Sequence changes in an antibody Fv modelled against a CENP-V/GFA domain protein

The target was a CENP-V/GFA domain-containing protein from Ascomycota, possibly a single domain of it.

Target sequence: MRTGYCEVPHTDRGNHSVAGIVTDEFLDFSASRGNDLRQAGLTNGCKWCLCVSRWKEAFDARTGDADPKVPKVVLRATNESALKGVPIDALTKFAVDAEAPNATSSS

Starting Fv, numbered sequentially along each chain: VH: QVQLQQSAAELARPGASVKMSCKASGYTFILYDIHWIKQRPGQGLEWIGYIDILRDETEYNQKFRDKTTLTADKSSSTAYMQLSSLTSEDSAVYYCARFDYYYIALDYWGQGTLVTVSA VL: QAVVTQESALTTSPGETVTLTCRSSTGAVTIDHYANWVQEKPDHLFTGLIGGASNRVPGVPARFSGSLIGDKAALTITGAQTEDEAIYFCALLYNGYDVFGGGTKLTVL

This is the structural model for those sequences.
Amino acid sequence: MRTGYCEVPHTDRGNHSVAGIVTDEFLDFSASRGNDLRQAGLTNGCKWCLCVSRWKEAFDARTGDADPKVPKVVLRATNESALKGVPIDALTKFAVDAEAPNATSSS
Amino acid sequence: QVQLQQSAAELARPGASVKMSCKASGYTFILYDIHWIKQRPGQGLEWIGYIDILRDETEYNQKFRDKTTLTADKSSSTAYMQLSSLTSEDSAVYYCARFDYYYIALDYWGQGTLVTVSA
Amino acid sequence: QAVVTQESALTTSPGETVTLTCRSSTGAVTIDHYANWVQEKPDHLFTGLIGGASNRVPGVPARFSGSLIGDKAALTITGAQTEDEAIYFCALLYNGYDVFGGGTKLTVL
Repeated sequence: MRTGYCEVPHTDRGNHSVAGIVTDEFLDFSASRGNDLRQAGLTNGCKWCLCVSRWKEAFDARTGDADPKVPKVVLRATNESALKGVPIDALTKFAVDAEAPNATSSS
Repeated sequence: QVQLQQSAAELARPGASVKMSCKASGYTFILYDIHWIKQRPGQGLEWIGYIDILRDETEYNQKFRDKTTLTADKSSSTAYMQLSSLTSEDSAVYYCARFDYYYIALDYWGQGTLVTVSA
Repeated sequence: QAVVTQESALTTSPGETVTLTCRSSTGAVTIDHYANWVQEKPDHLFTGLIGGASNRVPGVPARFSGSLIGDKAALTITGAQTEDEAIYFCALLYNGYDVFGGGTKLTVL
């Protein structure tokens, strides 16, 4: 993440709203789908504002919730425009900073 | 089933204003932008602008910025376009179209609203 | 100002493969133009086919595909059918604004 927050200006038709931490597995997968982010200088562990559809492609192709292909999400840096391409539950499942729901047992 | 139902044809005089509607059904309204497109016979399609309903933002083609106002009513799932200071150049069919950010596509279109401006 | 150019008309036959193209006056069409393809059938019936150059909208028959070929966006119909007779528009994004081409009338005989 270059600014600590994904801004999505009106000129961003790709909707680069998902603040993600890319992996080698994601970089390989996304390159196989025509999105070669290594050419933009990204390597494993880089923080990046991902196109919502590219994050969802990886999410939909996962073999389980531990699949490293799916970039972890930094919710505090993710723009609400991401909700126009993926449901909040999907983003929260892979968030590094998801706040736990209030537990009713501890009141 | 996604549907965009546009309002009936308008007949207006030069200098008047018209406001047309685009009622959405079959999907979650705020999660998709609505684009507006003008079609004149023999002149193809012109992009007018869009409304980002989730973020309550609008963008316009500069040609139409002083001509048009885009709004939406979330409670009725309806987008609106108002045309002001009408001239004969505004006689056209106007479409609303839904934008899907997963496919990056104008996927569903309304049936169009005919505007006729006559003296 | 950018101009988007399409063939004015093309004729094909049922079962044939036909490719429609979409050219930009500013240079090569890239993924950042987010090419859209839409179909207009008689009485102003518009349907989205392709977005982001190659993403098929759900429900669009698999015979429709989008790609970038050379300097242009392309819509390919593999095995054209008589119901594919229509006008096909492309749109390209320029700095936040869409520009439509003039449309290609496809005749299927």

Every structure and binding outcome described here was predicted by computation, and none was measured.

1. Heavy-chain L54→I + light-chain N95→Y gave a far poorer predicted binder than the starting design, which served as the baseline. L54, in CDR-H2, had rested against E80 and K84 on a target helix, while N95, in CDR-L3, only grazed target H10 and T11. The variant could not be placed reliably, so neither new side chain could be assessed.

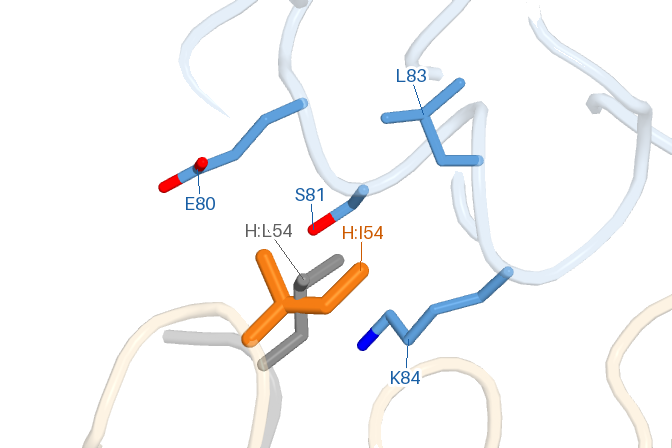
Heavy-chain L54→I beside target E80, S81, L83 and K84, with the old side chain gray, the new one orange and target residues blue. The close-ups each come from a single predicted structure, whose polar contacts are dashed; the description keeps to bonds found in a majority of the models.

2. Heavy-chain Y50→F + L54→V was predicted to impair binding severely. F50 and several CDR-H2 neighbors engaged target H10, but the shorter valine kept only K84 and no longer reached E80. Heavy-chain R55 also lost E80, and heavy-chain L31 lost target L83. The gains at the loop apparently could not offset a looser hold on the helix.

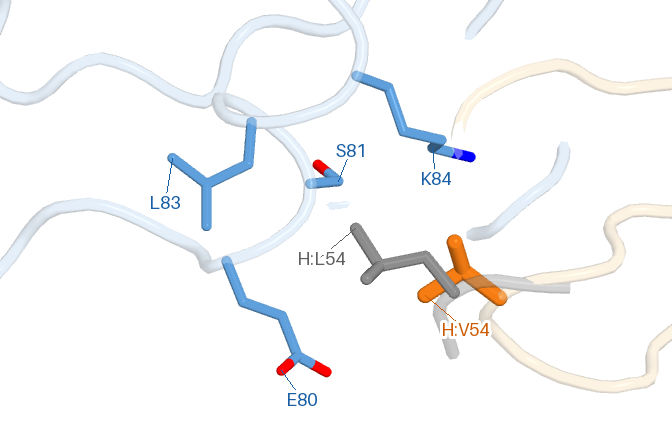
Heavy-chain L54→V beside target E80, S81, L83 and K84.

3. For heavy-chain L31→K + R55→E, the predicted effect was strongly negative, and no dependable pose emerged. L31, in CDR-H1, had made a hydrophobic contact with target L83. R55 had hydrogen-bonded to the backbone of target V8 and lain against E80 and S81, despite the nearby positive charge of K84. Glutamate might relieve that repulsion, but it cannot donate the hydrogen bond and would face the acidic E80.

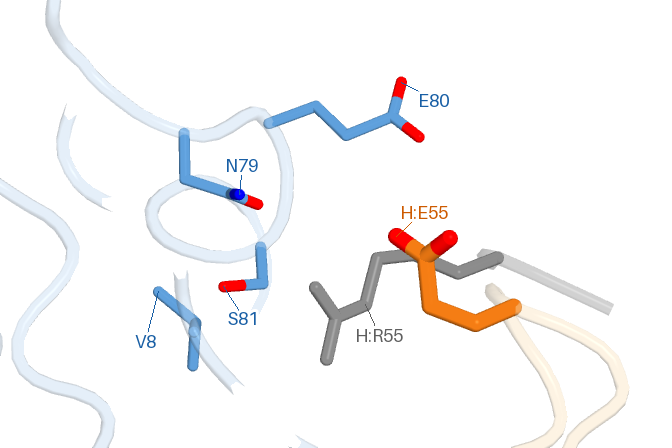
Heavy-chain R55→E near target V8, N79, E80 and S81.

4. Heavy-chain F99→R + light-chain D98→N made a much poorer predicted binder. Both original residues had held target R13, the CDR-H3 phenylalanine by packing and the CDR-L3 aspartate through a salt bridge. Removing the negative partner while adding a positive neighbor plausibly made this site hostile to arginine, although the pose was too uncertain to show it.

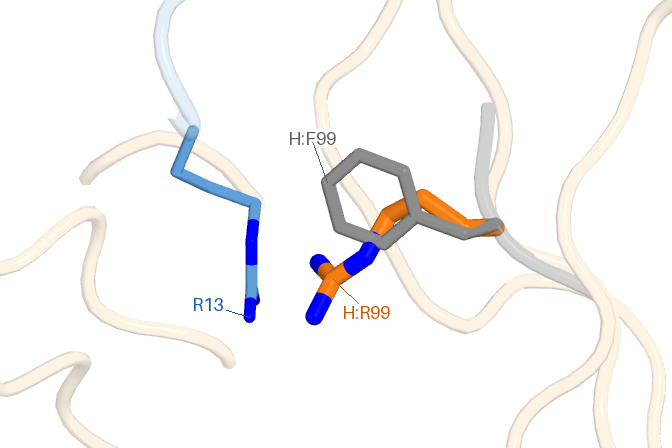
Heavy-chain F99→R near target R13, with the variant overlaid on the earlier design's pose.

5. Heavy-chain L31→D + Y101→W was predicted to impair binding greatly and left the complex without a settled geometry. Y101, in CDR-H3, had lain against target N15 and K84. Tryptophan may have been too bulky there, or aspartate a poor partner for the nonpolar target L83.

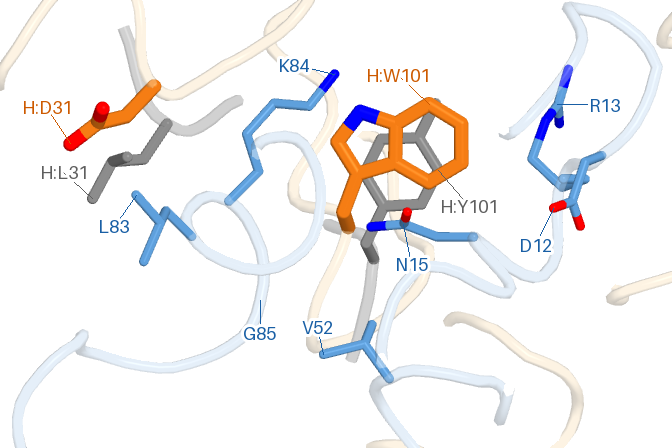
Heavy-chain Y101→W + L31→D near target N15, V52, L83 and K84.

6. Heavy-chain L31→Y + Y101→S was predicted to improve binding, and both changes entered the baseline. Y31 preserved the contact with target L83, while S101 kept K84 and gave up N15. The contacts alone did not explain the gain. A broader surface against L83 or less crowding beside K84 could each have contributed.

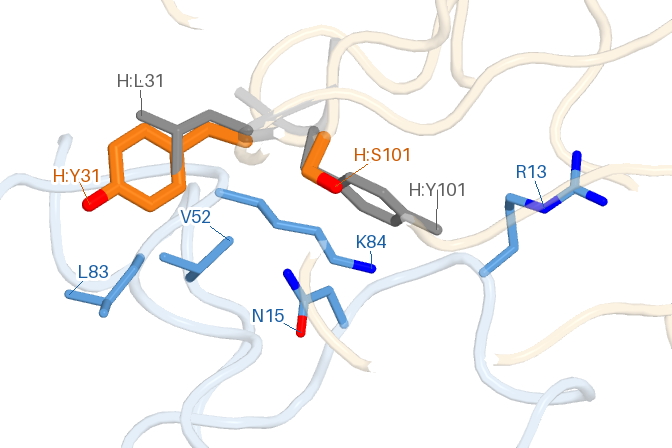
Heavy-chain Y101→S + L31→Y near target N15, V52, L83 and K84.

7. With heavy-chain H35→E + D52→E, the predicted effect was negative. E35 turned a marginal contact with target R13 into a salt bridge, and E52 retained the aspartate's salt bridge to target K84 while also packing against it. Heavy-chain Y50 and E57 gained contacts around target H10, whereas R55 drew away from S81 and K84. The loss had no obvious cause, though burying another carboxylate may have cost more than its ion pair returned.

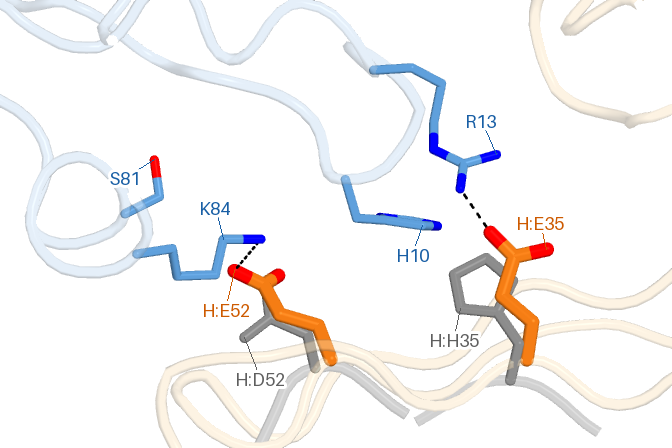
Heavy-chain D52→E + H35→E near target H10, R13, S81 and K84.

8. Heavy-chain S101→L + light-chain Y34→F yielded a far poorer predicted binder. Leucine reached target N15 and V52 as well as K84, and F34, in CDR-L1, packed against target R13 and G14 as tyrosine had. No lost contact accounted for the result. Each change removed a hydroxyl, however, which may have mattered beside such polar target residues.

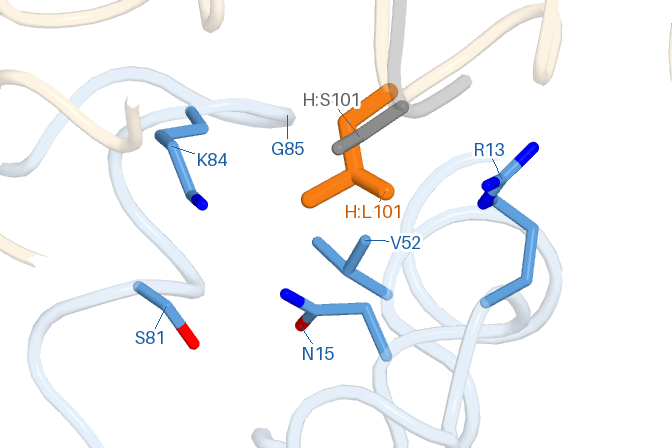
Heavy-chain S101→L near target N15, V52 and K84.

9. Light-chain Y34→L + G96→S had a strongly negative predicted effect. L34 still met target R13 but no longer covered G14. S96 pressed against target T11, where glycine had lightly brushed H10, T11 and R13, and heavy-chain Y50 and E57 picked up H10. Either losing the flat ring or adding a side chain to CDR-L3 could have disturbed the fit around R13.

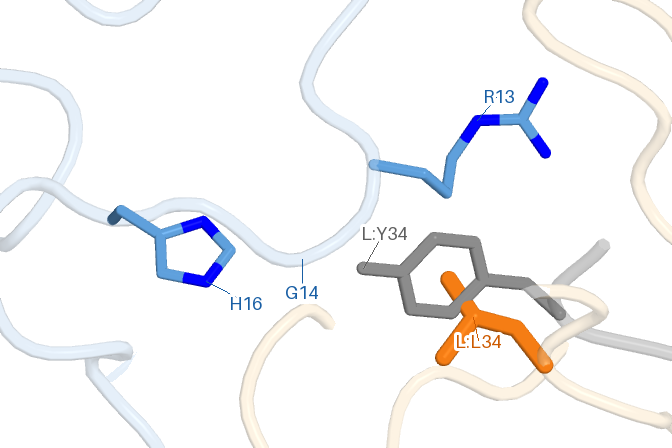
Light-chain Y34→L beside target R13, G14 and H16.

10. Heavy-chain D52→G + L54→R was predicted to impair binding sharply, and the model found no trustworthy arrangement. The changes removed the D52 salt bridge to target K84 and put a positive charge where leucine had packed against that same lysine. Both were likely to disfavor it.

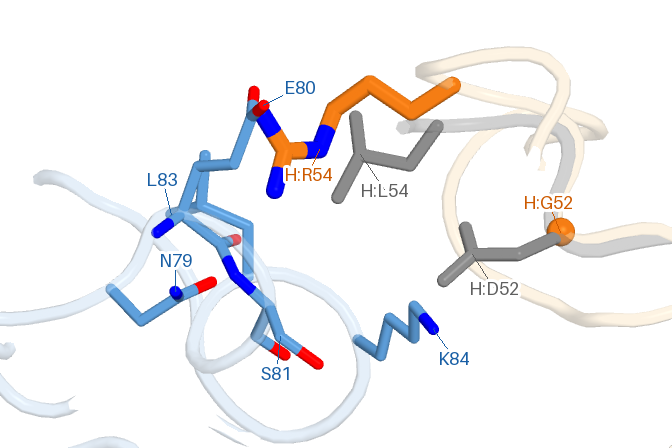
Heavy-chain L54→R + D52→G near target E80, S81 and K84, with the variant overlaid on the earlier design's pose.

11. Heavy-chain L54→I + light-chain D98→Q produced a much poorer predicted binder whose placement was uncertain. Neutral glutamine could not replace the aspartate's salt bridge to target R13. Isoleucine, which branches closer to the backbone than leucine, may also have fitted less well against target E80 and K84.

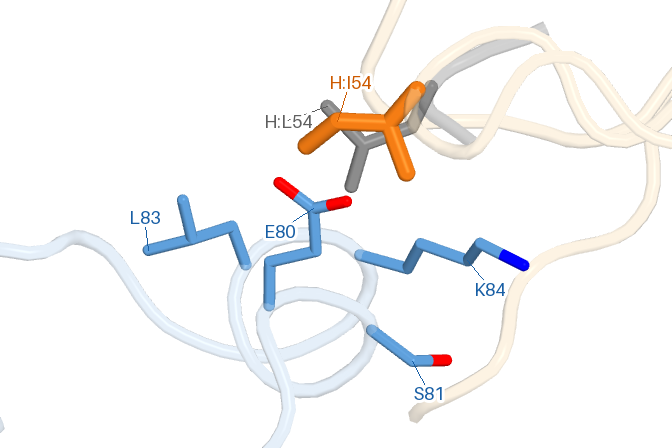
Heavy-chain L54→I beside target E80, S81, L83 and K84.

12. The predicted effect of heavy-chain L54→T + light-chain Y34→F was strongly negative, with no reliable pose. F34 had preserved the packing on target R13 and G14 in step 8, so threonine was the likelier cause of the lost pose. Short and polar, it offered little surface to the aliphatic stems of target E80 and K84.

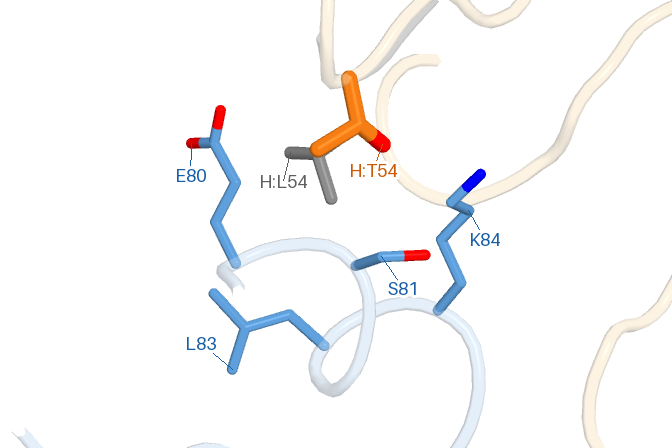
Heavy-chain L54→T beside target E80, S81, L83 and K84.

13. Heavy-chain Y31→R + L54→Y was predicted to impair binding heavily, and the interface could not be defined. The original residues had together covered target E80, L83 and K84. Arginine brought a positive charge toward this lysine-bearing helix and tyrosine added bulk, either of which might have upset the packing.

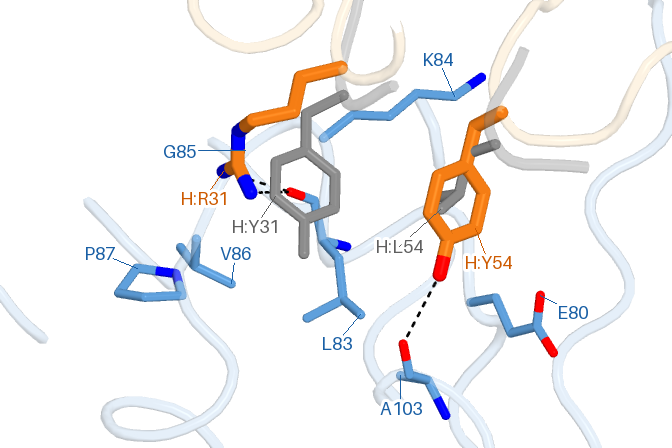
Heavy-chain L54→Y + Y31→R near target E80, L83, K84 and G85.

14. Light-chain L93→N + N95→Y gave a better predicted binder, which became the baseline. N93 stayed against target R13, Y95 turned a glancing contact into packing on T11, and the backbone of light-chain G96 gained a hydrogen bond to R13. CDR-L3 thus appeared to fit the target loop more closely, though neither change could be credited alone. The tolerance of Y95 here also suggested that heavy-chain L54→I had been the liability in step 1.

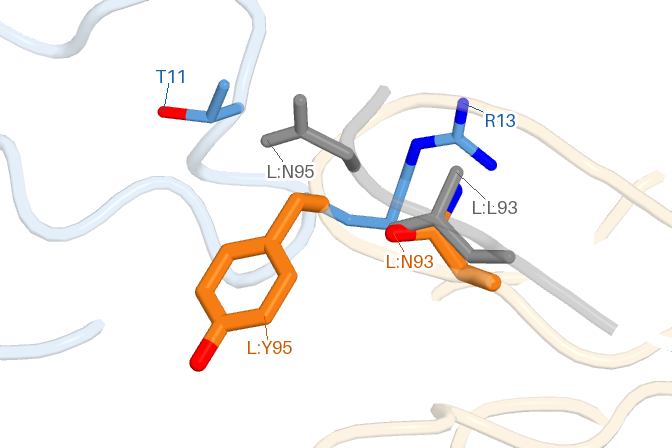
Light-chain L93→N + N95→Y beside target T11 and R13.

15. For heavy-chain S101→N + Y102→I, the predicted effect was positive, and both changes were carried forward. N101 kept target K84, regained packing on N15 and hydrogen-bonded to it, something leucine's side chain could not do. I102 retained the tyrosine's contacts with target S53 and K56 and added G85. Better polar pairing and closer packing may both have helped.

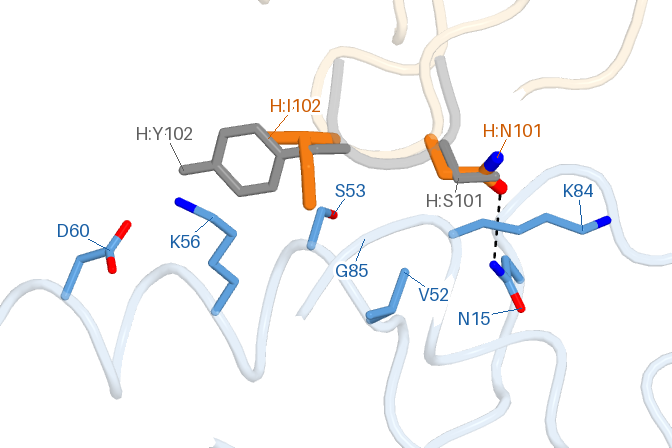
Heavy-chain Y102→I + S101→N near target N15, S53, K56, K84 and G85.

16. Heavy-chain L54→Y + light-chain Y97→H resulted in a poorer predicted binder. Y54 reached target L83 as well as E80 and K84, while H97 lost the tyrosine's faint contact with H10. Heavy-chain Y31 gained K84, and Y50 and E59 hydrogen-bonded to H10. However, heavy-chain N101 lost its packing on target N15, I102 on S53, and light-chain Y95 on T11. The larger ring may have shifted the Fv at the expense of both CDR3 loops.

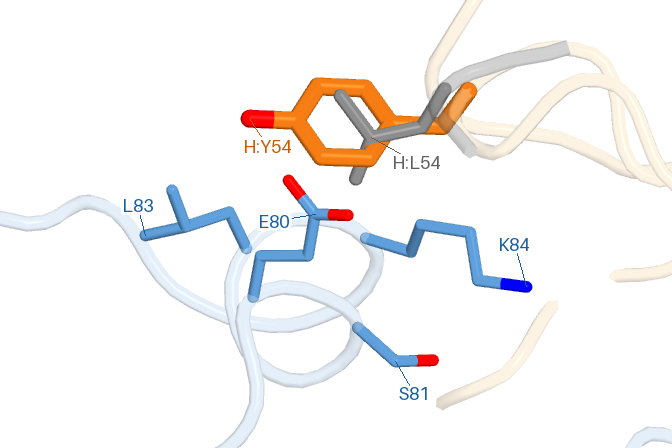
Heavy-chain L54→Y beside target E80, S81, L83 and K84.

The best design was the baseline set in step 15, carrying heavy-chain L31→Y + Y101→N + Y102→I and light-chain L93→N + N95→Y. It was a far better predicted binder than the starting design, and its interface was modelled with confidence.

Final Fv: VH: QVQLQQSAAELARPGASVKMSCKASGYTFIYYDIHWIKQRPGQGLEWIGYIDILRDETEYNQKFRDKTTLTADKSSSTAYMQLSSLTSEDSAVYYCARFDNIYIALDYWGQGTLVTVSA VL: QAVVTQESALTTSPGETVTLTCRSSTGAVTIDHYANWVQEKPDHLFTGLIGGASNRVPGVPARFSGSLIGDKAALTITGAQTEDEAIYFCALNYYGYDVFGGGTKLTVL

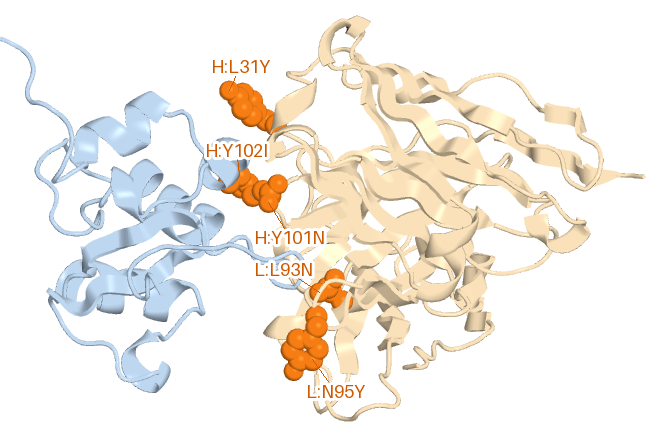
The final complex, with the target pale blue, the binder pale orange and the side chains that differ from the start shown as orange spheres.

The predictions favored a binder that enclosed target K84 and R13 with both negative charge and close packing. For K84, this meant aspartates at heavy-chain 33 and 52 and leucine at 54. Every variant replacing that leucine fared worse, although each carried a second change. Nearby, the models favored an uncharged, hydrophobic or aromatic residue at heavy-chain 31 against target L83, and arginine at 55, which in the final design hydrogen-bonded to target N79 and the V8 backbone.

Around target R13, the favored arrangement combined heavy-chain F99 with light-chain Y34, N93, G96 and the acidic D98. Light-chain Y95 covered target T11, and heavy-chain E59 lay against H10. In CDR-H3, the predictions preferred a compact polar residue at 101, able to hydrogen-bond to target N15, together with isoleucine at 102 against S53, K56 and G85.

As far as paired changes could show, the predictions argued against removing the acidic partners of target R13 and K84 or placing new positive charge beside them. They also disfavored a charged residue at heavy-chain 31, tryptophan or leucine at heavy-chain 101, and loss of the tyrosine at light-chain 34. Neither an extra salt bridge nor added contact with target H10 was enough to improve predicted binding.